# Edits to an antibody Fv directed at a Nocardia DUF2277 domain-containing protein

Target, the DUF2277 domain-containing protein from Nocardia: MSSNITLLRGLEPAPTEQEIYAAALQYVRTVGGVSGLSSTTKAAVDKAVNAIAAATTQLLADLPDVRVAPATTEPPPPRDRAVAEAE

Starting Fv, with each chain numbered sequentially: VH: EVQLVESGGGLIQPGGSLRLSCAASGLSVSRLSMSWVRQAPGKGLEWVSVLSSSGSTYYAGSVKGRFTISRDNSKNTLYLQMNSLRAEDTAVYYCARQMFSNEFDVWGQGTTVTVSS VL: DIQMTQSPSSLSASVGDRVTITCRASQSVSYKVNWYQQKPGKAPKLLIYAADILQSGVPSRFSGSGSGTDFTLTISSLQPEDFATYYCQQGYDSPNLTFGPGTKVDIK

Predicted complex (target, then binder):
């Protein structure tokens, strides 16, 4: 079972908006106790996810580059797997 | 440190063609959605086109069929091919990063296109 | 397309004044209104997104509110660097994003 909440700093290639969105969505669903979207929670969840994704994008831009080791030799989780591929 | 720099603007006659470039540094044009937004002299802002990270393209009705958005990932550069130019296309053209609430959080300095006889 | 209107079209104010600019959408845009500041000869700068979320690096004197069709940008105490034109923009009807016509804030 894989998590969409993973290390994104220093990825090559850089994380996509889909990867950032997937992490934010998993966070919001987990802490909000929302496994899916109902009509009564959709706007609140959507707004929170989008705000966290935007903040995460800015965070990754603001952090210094990782210089501890050469780029990881192990491939990260598949970058094109949609958030809907739960593992 | 994130920067977008537009170029390729100029004076062109109606019916002419022009290609704008937007060179990015500190961000990848292929990993986030990128848009062109224009501003006619003394007027407000108008969204023109977007290229999503998945490669989908969309256009404002006023430019659809005449303008083509594209990117070259090896040069980290966004393009706007403008054909069949009209006087109403006269504007400063900005490239911008489009975020998750469809806000534009990073903008270039703009490049000026003037379409005049 | 969703049309955005702004009121007033211009205003004059003194340093220290509270300034309120309103934006109205022709139909509901939920929370998806963004606000920009633009100074002459410069690109727009994002201030507020998603109605009320302050962009990183933007001073806390700027705030936003509203949902549905009516939205407000407020500057709690106007500073000399705040004389500019302000635009709202809806992000709801993607990809057809539209901007308001702008509100010019001038020194009194």

All structures and effects on binding described here were computed, and should be read as plausible estimates rather than measurements.

## VH p.Phe100Gln

Predicted affinity fell sharply with VH p.Phe100Gln. In the starting Fv, the first template, this CDR-H3 ring lay against the target's helical residues Glu17, Ile20, Tyr21, Asn50, Ala53 and Ala54, and a backbone hydrogen bond tied it to Asn50. The mutant could not be placed reliably. A flexible, polar glutamine was probably a poor filler for this largely nonpolar site.

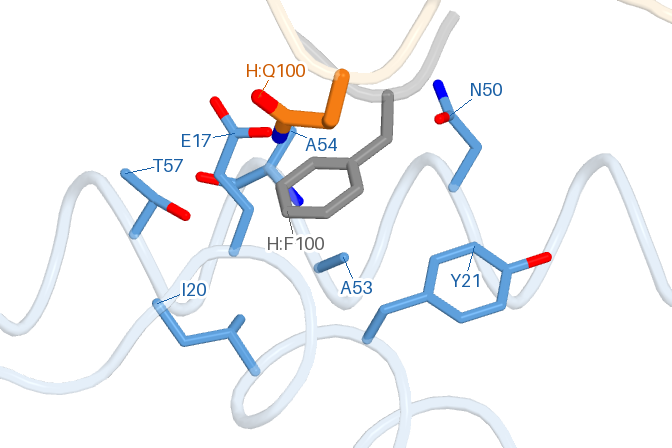
VH p.Phe100Gln near target Glu17, Ile20, Tyr21 and Ala54, with the old side chain gray, the new one orange and target residues blue. Dashes in these pictures mark polar contacts in a single prediction; some don't hold up in repeat predictions, and the text doesn't count them.

## VH p.Leu32Asn/VH p.Phe100Val

The double mutant VH p.Leu32Asn/VH p.Phe100Val ranked far worse than the template. Leu32 in CDR-H1 had rested against target Glu17, and no dependable binding mode emerged after the edits. Valine preserved hydrophobicity at position 100 but lacked the ring's reach, while asparagine made position 32 polar. Either could have contributed.

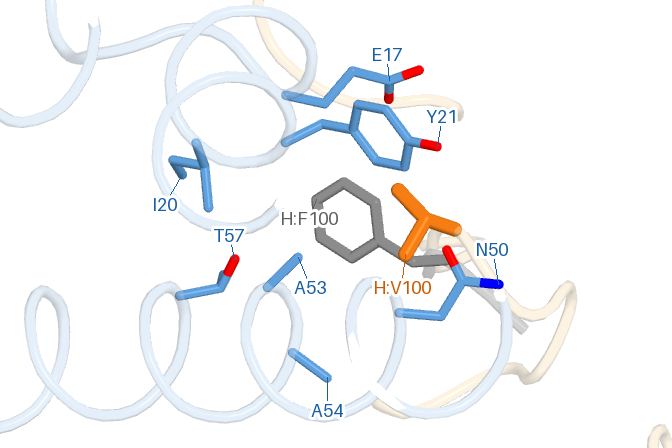
VH p.Phe100Val, superimposed on the template's pose, near target Ile20, Tyr21 and Ala54.

## VH p.Ser101Thr/VL p.Tyr31Phe

Together, VH p.Ser101Thr/VL p.Tyr31Phe were predicted to be beneficial, and the mutant became the template. In CDR-H3, Ser101 had only grazed target Asn50, whereas Thr101 formed a hydrogen bond to it. In CDR-L1, Phe31 gave up the tyrosine's hydrogen bonds to target Asp46, Asn50 and the Lys47 backbone, but stayed against Asp46 and Lys47 and reached Ala43. VL Lys32 also lost its salt bridge to Asp46.

Buried polar groups must shed water, so forfeiting their bonds can cost less than expected. Asn50 also had a new partner, although neither edit could be credited alone.

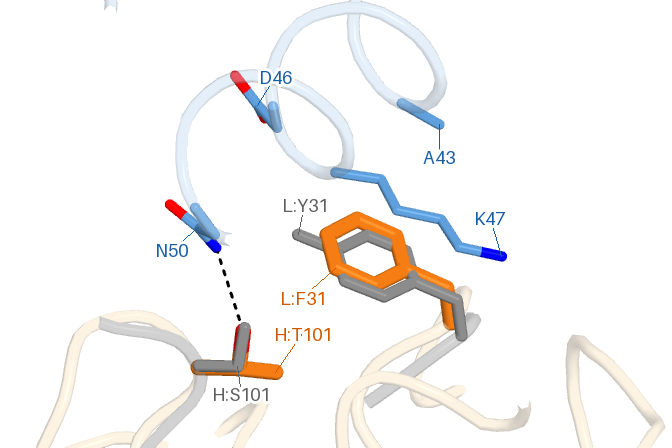
VL p.Tyr31Phe and VH p.Ser101Thr with target Ala43, Asp46, Lys47 and Asn50.

## VH p.Thr101Trp/VL p.Tyr49Asn

VH p.Thr101Trp/VL p.Tyr49Asn was predicted to destabilize the complex severely. The edits removed the hydroxyl that bonded to target Asn50 and a framework ring that touched target Ala54, leaving the Fv's position uncertain. Crowding by tryptophan and lost packing at VL 49 were both plausible causes.

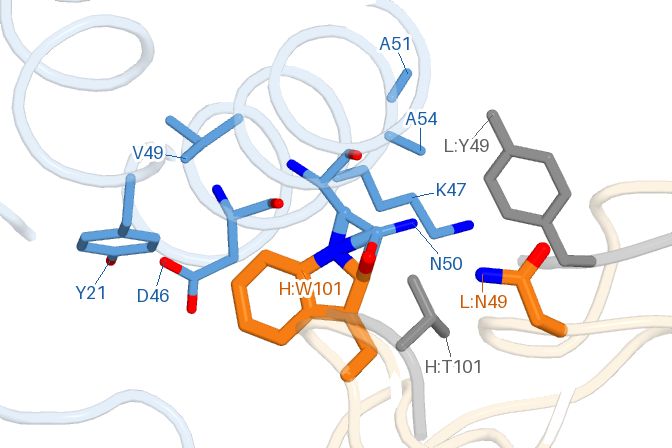
VH p.Thr101Trp and VL p.Tyr49Asn near target Asn50, Ala51 and Ala54.

## VH p.Leu32Phe

With VH p.Leu32Phe, predicted affinity rose substantially, and the edit was carried forward. Leucine had reached only target Glu17; phenylalanine kept that contact and extended to Thr57. The larger ring probably covered more of the target's surface, since even polar residues such as threonine offer carbon atoms for packing.

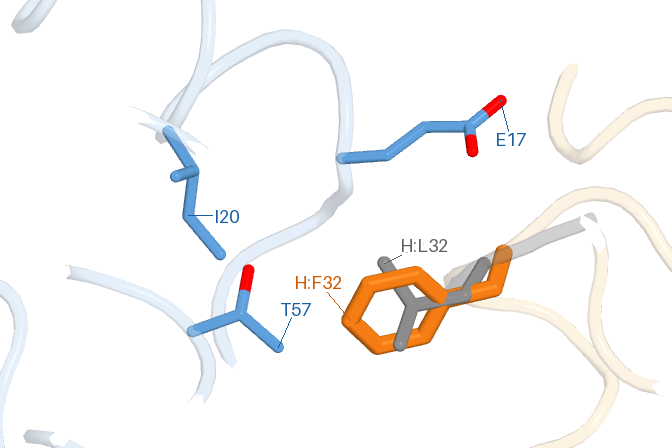
VH p.Leu32Phe with target Glu17, Ile20 and Thr57.

## VH p.Phe100Asn/VL p.Asp52Ser

By the score, VH p.Phe100Asn/VL p.Asp52Ser was greatly inferior. The template's Phe100 had filled the site around target Ile20 and Tyr21, while Asp52 in CDR-L2 had formed a salt bridge with target Lys47. Removing both the ring and the charge left no credible arrangement of the complex, and their separate costs could not be read from this mutant.

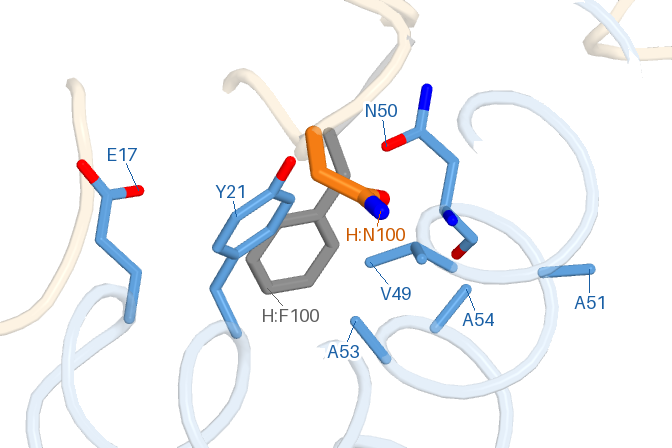
VH p.Phe100Asn, overlaid on the template's pose, near target Glu17, Tyr21, Asn50 and Ala54.

## VH p.Thr101Ser/VL p.Phe31Tyr

The paired reversion VH p.Thr101Ser/VL p.Phe31Tyr ranked worse. Tyr31 recovered its hydrogen bonds to target Asp46, Asn50 and the Lys47 backbone, but lost Ala43. Ser101 scarcely met Asn50, and VH Ser53 lost a hydrogen bond to target Glu17. The threonine and phenylalanine pair was thus preferred with VH Phe32 present too, despite the bonds that tyrosine offered.

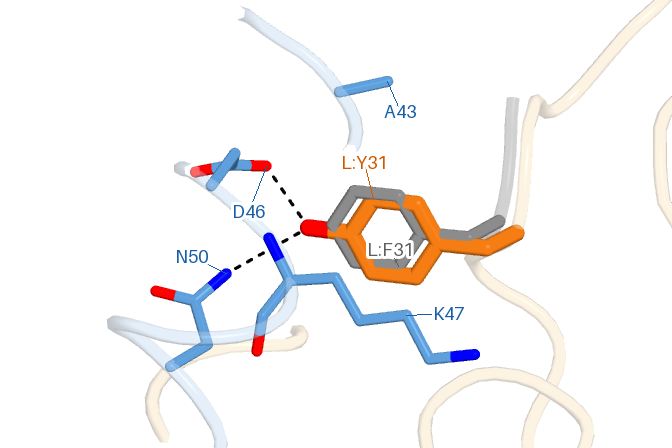
VL p.Phe31Tyr with target Ala43, Asp46, Lys47 and Asn50.

## VH p.Ser52Pro/VH p.Ser54Asp

VH p.Ser52Pro/VH p.Ser54Asp was predicted to stabilize the complex and supplied the next template. Neither CDR-H2 residue did much directly: Pro52 brushed target Glu17, where serine had made no consistent contact, and Asp54 remained at the fringe of target Gln18.

Between them, however, VH Ser53 gained a backbone hydrogen bond to Glu17. VH Arg31 also moved along a target loop, trading packing against Pro13 and Thr16 for Ala14, and shifting a hydrogen bond from the backbone of Ala14 to that of Pro15. Proline restricts backbone motion, so the benefit may have come from loop shape, but its role was not separated from the aspartate's.

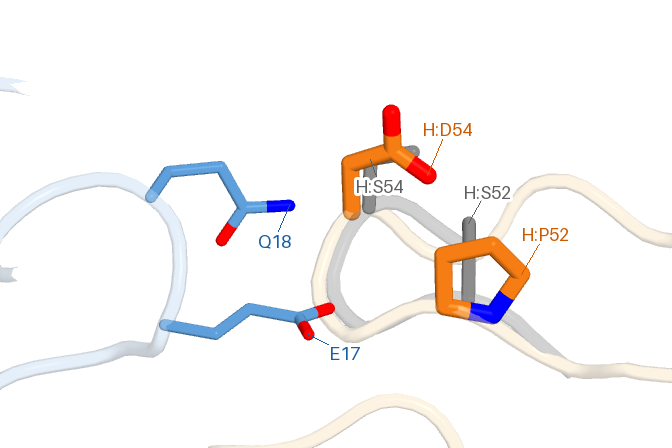
VH p.Ser52Pro and VH p.Ser54Asp beside target Glu17 and Gln18.

## VL p.Tyr49His

The framework edit VL p.Tyr49His lowered predicted affinity. Tyrosine had by now only skimmed target Ala51 and Ala54, and histidine made no persistent contact. Further losses appeared in CDR-H3, where VH Met99 parted from target Ala54 and VH Phe100 from Ile20. The larger ring may have helped to seat that loop.

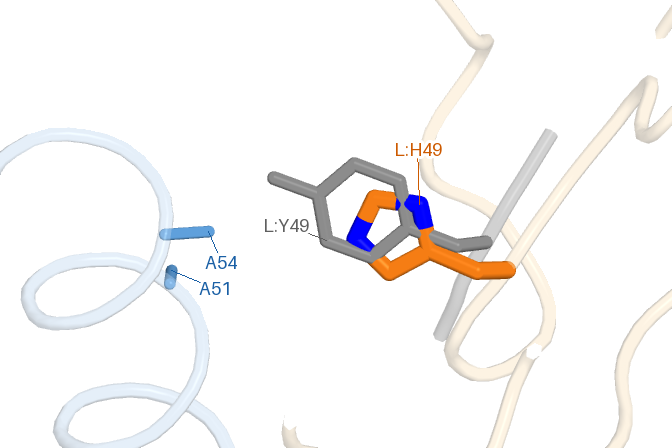
VL p.Tyr49His near target Ala51 and Ala54.

## VH p.Asp54Glu

VH p.Asp54Glu was predicted to be neutral, and the template kept its aspartate. Both acids made only glancing contact with target Gln18. An extra methylene apparently mattered little at the edge of the interface.

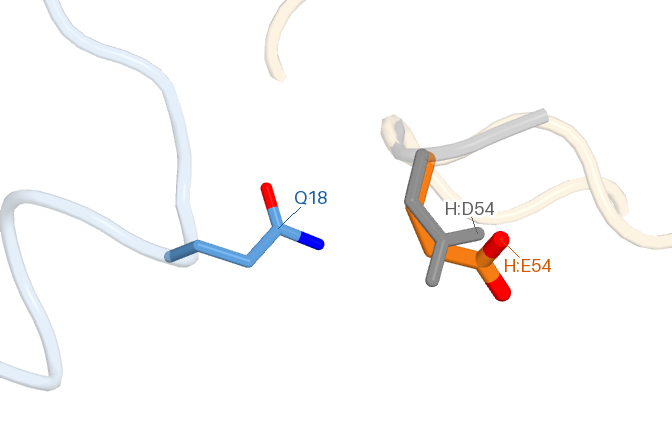
VH p.Asp54Glu beside target Gln18.

## VH p.Phe100Leu

The mutant carrying VH p.Phe100Leu ranked far below the template. Where phenylalanine had spanned the site from target Ile20 and Tyr21 to Ala53 and Ala54, leucine yielded no trustworthy placement. Hydrophobicity alone therefore seemed insufficient, and the size and flat shape of the ring probably mattered too.

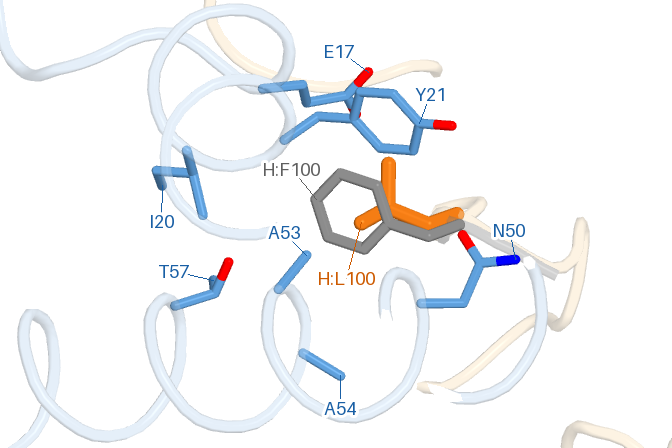
VH p.Phe100Leu near target Ile20, Tyr21, Ala53 and Ala54.

## VH p.Pro52Ser/VH p.Thr101Ser

Restoring two serines through VH p.Pro52Ser/VH p.Thr101Ser was predicted to be deleterious. Residue 52 still touched target Glu17 lightly, and this time Ser101 retained the hydrogen bond to target Asn50. The Fv shifted, however, and VH Ser53 lost its backbone bond to Glu17. That loss fitted the idea that proline organized CDR-H2, although the second edit prevented a firm assignment.

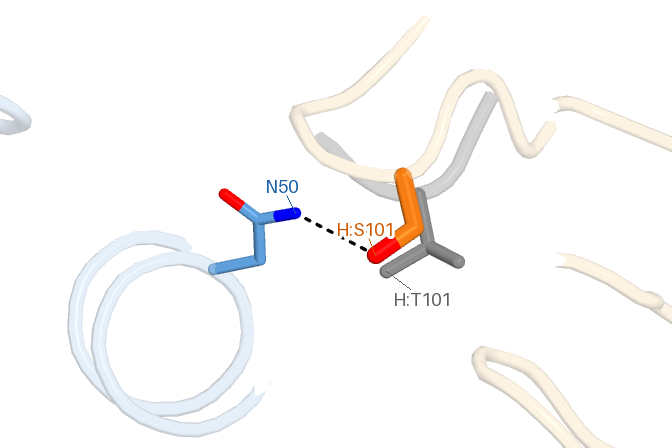
VH p.Thr101Ser with target Asn50.

## VH p.Phe100Ile/VL p.Phe31Trp

Predicted affinity dropped steeply for VH p.Phe100Ile/VL p.Phe31Trp. One edit replaced the ring against target Ile20 and Tyr21 with a branched aliphatic group; the other enlarged the ring against Ala43, Asp46 and Lys47. The binding mode was left unresolved. Given the leucine result, isoleucine could have sufficed to explain this, so little was learned about tryptophan at VL 31.

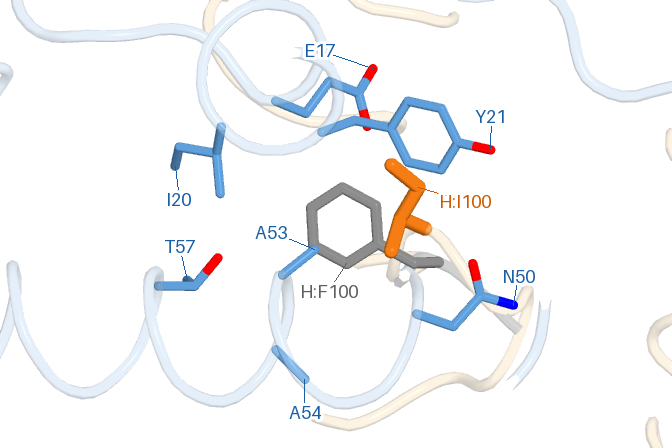
VH p.Phe100Ile, superimposed on the template's pose, near target Ile20, Tyr21 and Ala54.

## VH p.Phe32Leu/VH p.Ser53Arg

VH p.Phe32Leu/VH p.Ser53Arg proved far inferior by the score. Phe32 had lain against target Thr57, while Ser53 had nestled against Glu17 and hydrogen-bonded to both Glu17 and Gln18. The mutant had no well-defined placement. Arginine could in principle pair with glutamate, but may have been too bulky here, and the return to leucine probably carried its own cost.

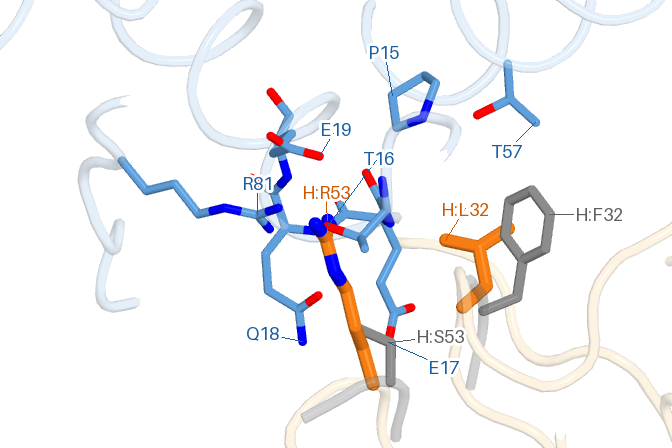
VH p.Ser53Arg and VH p.Phe32Leu, overlaid on the template's pose, near target Glu17, Gln18 and Thr57.

## VL p.Phe31Met

On its own, VL p.Phe31Met was predicted to be strongly deleterious. The ring had covered target Ala43, Asp46 and Lys47, and with methionine the Fv could not be positioned with any certainty. Both phenylalanine and tyrosine had supported a defined complex, suggesting that this stretch of helix suited a rigid aromatic face better than a flexible chain.

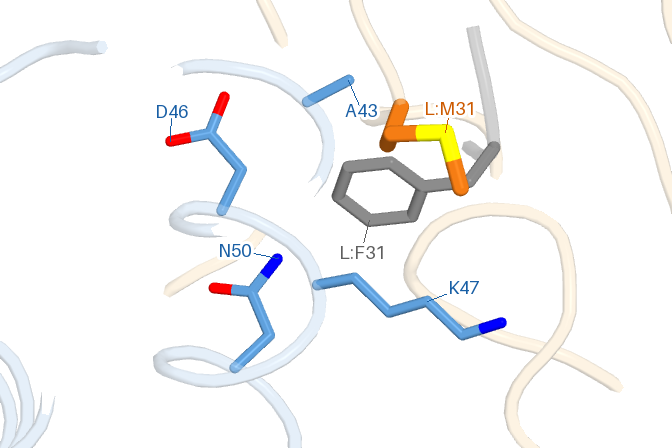
VL p.Phe31Met near target Ala43, Asp46, Lys47 and Asn50.

## VH p.Thr101Asp

A large fall in predicted affinity followed VH p.Thr101Asp. Threonine had hydrogen-bonded to target Asn50, whereas aspartate gave no reliable model of the complex. Although a carboxylate can accept a bond from asparagine, it is costly to strip of water, which may explain why small neutral hydroxyls were better accommodated.

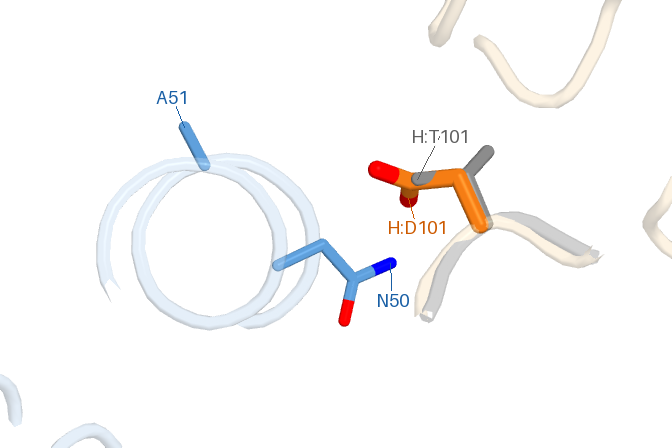
VH p.Thr101Asp, superimposed on the template's pose, near target Asn50 and Ala51.

## VL p.Asp52Gly

VL p.Asp52Gly ranked much worse. The salt bridge to target Lys47 disappeared, and the Fv adopted a different pose in which Gly52 lay marginally against target Gln18. The charge pair probably helped to fix the orientation of VL, although glycine could also have loosened CDR-L2.

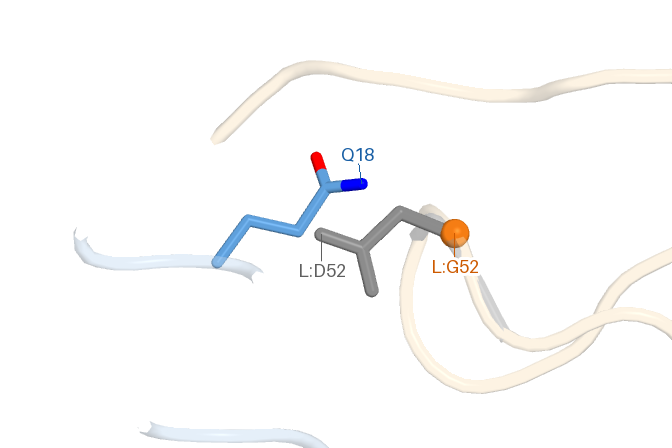
VL p.Asp52Gly near target Gln18, with the template laid onto the mutant's pose.

## VH p.Phe100His

VH p.Phe100His was predicted to destabilize the complex markedly. Histidine kept the contacts with target Glu17, Tyr21, Asn50 and Ala53, along with the backbone hydrogen bond to Asn50, but no longer reached Ile20 or Ala54. A flat ring apparently preserved the placement, yet this smaller, more polar one left nonpolar surface uncovered.

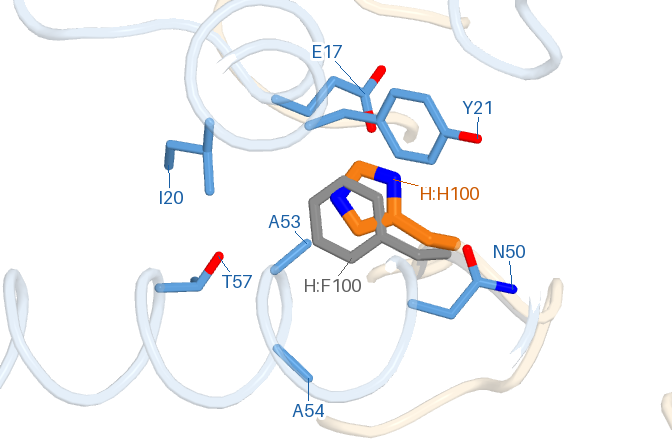
VH p.Phe100His with target Glu17, Ile20, Tyr21, Asn50, Ala53 and Ala54.

## The final design and the target's preferences

The best design carried VH p.Leu32Phe/VH p.Ser52Pro/VH p.Ser54Asp/VH p.Ser101Thr/VL p.Tyr31Phe. It ranked far better than the starting Fv, and its interface was predicted with confidence.

Final sequence: VH: EVQLVESGGGLIQPGGSLRLSCAASGLSVSRFSMSWVRQAPGKGLEWVSVLPSDGSTYYAGSVKGRFTISRDNSKNTLYLQMNSLRAEDTAVYYCARQMFTNEFDVWGQGTTVTVSS VL: DIQMTQSPSSLSASVGDRVTITCRASQSVSFKVNWYQQKPGKAPKLLIYAADILQSGVPSRFSGSGSGTDFTLTISSLQPEDFATYYCQQGYDSPNLTFGPGTKVDIK

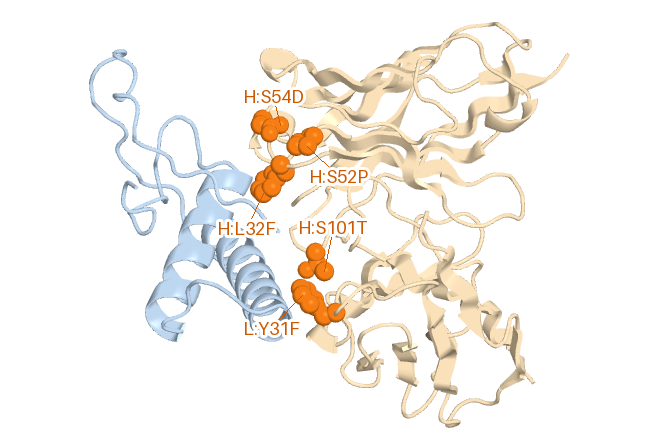
The final complex, with the target pale blue, the Fv pale orange and side chains that differ from the start as orange spheres.

The predictions favored three phenylalanines against the target's helices. VH Phe100 occupied the site lined by Ile20, Tyr21, Ala53 and Ala54, and every mutant that replaced it ranked far worse. VH Phe32 reached Thr57, alongside VH Met99, while VL Phe31 covered Ala43, Asp46 and Lys47.

Around these rings, the favored polar partners were an acid at VL 52 for target Lys47, a small neutral hydroxyl at VH 101 for Asn50, and serine at VH 53 for Glu17 and Gln18. VH Arg31 and Ser33 added hydrogen bonds to Glu17. Pro52 with Asp54 in VH, and Tyr49 in VL, appeared to help indirectly, and VH 54 accepted either acid.

The predictions argued against aliphatic or polar replacements at VH 100, methionine at VL 31, aspartate at VH 101, histidine at VL 49 and loss of the acid at VL 52. Bulky residues at VH 53 and VH 101 were also suspect, though they were tried only alongside other edits.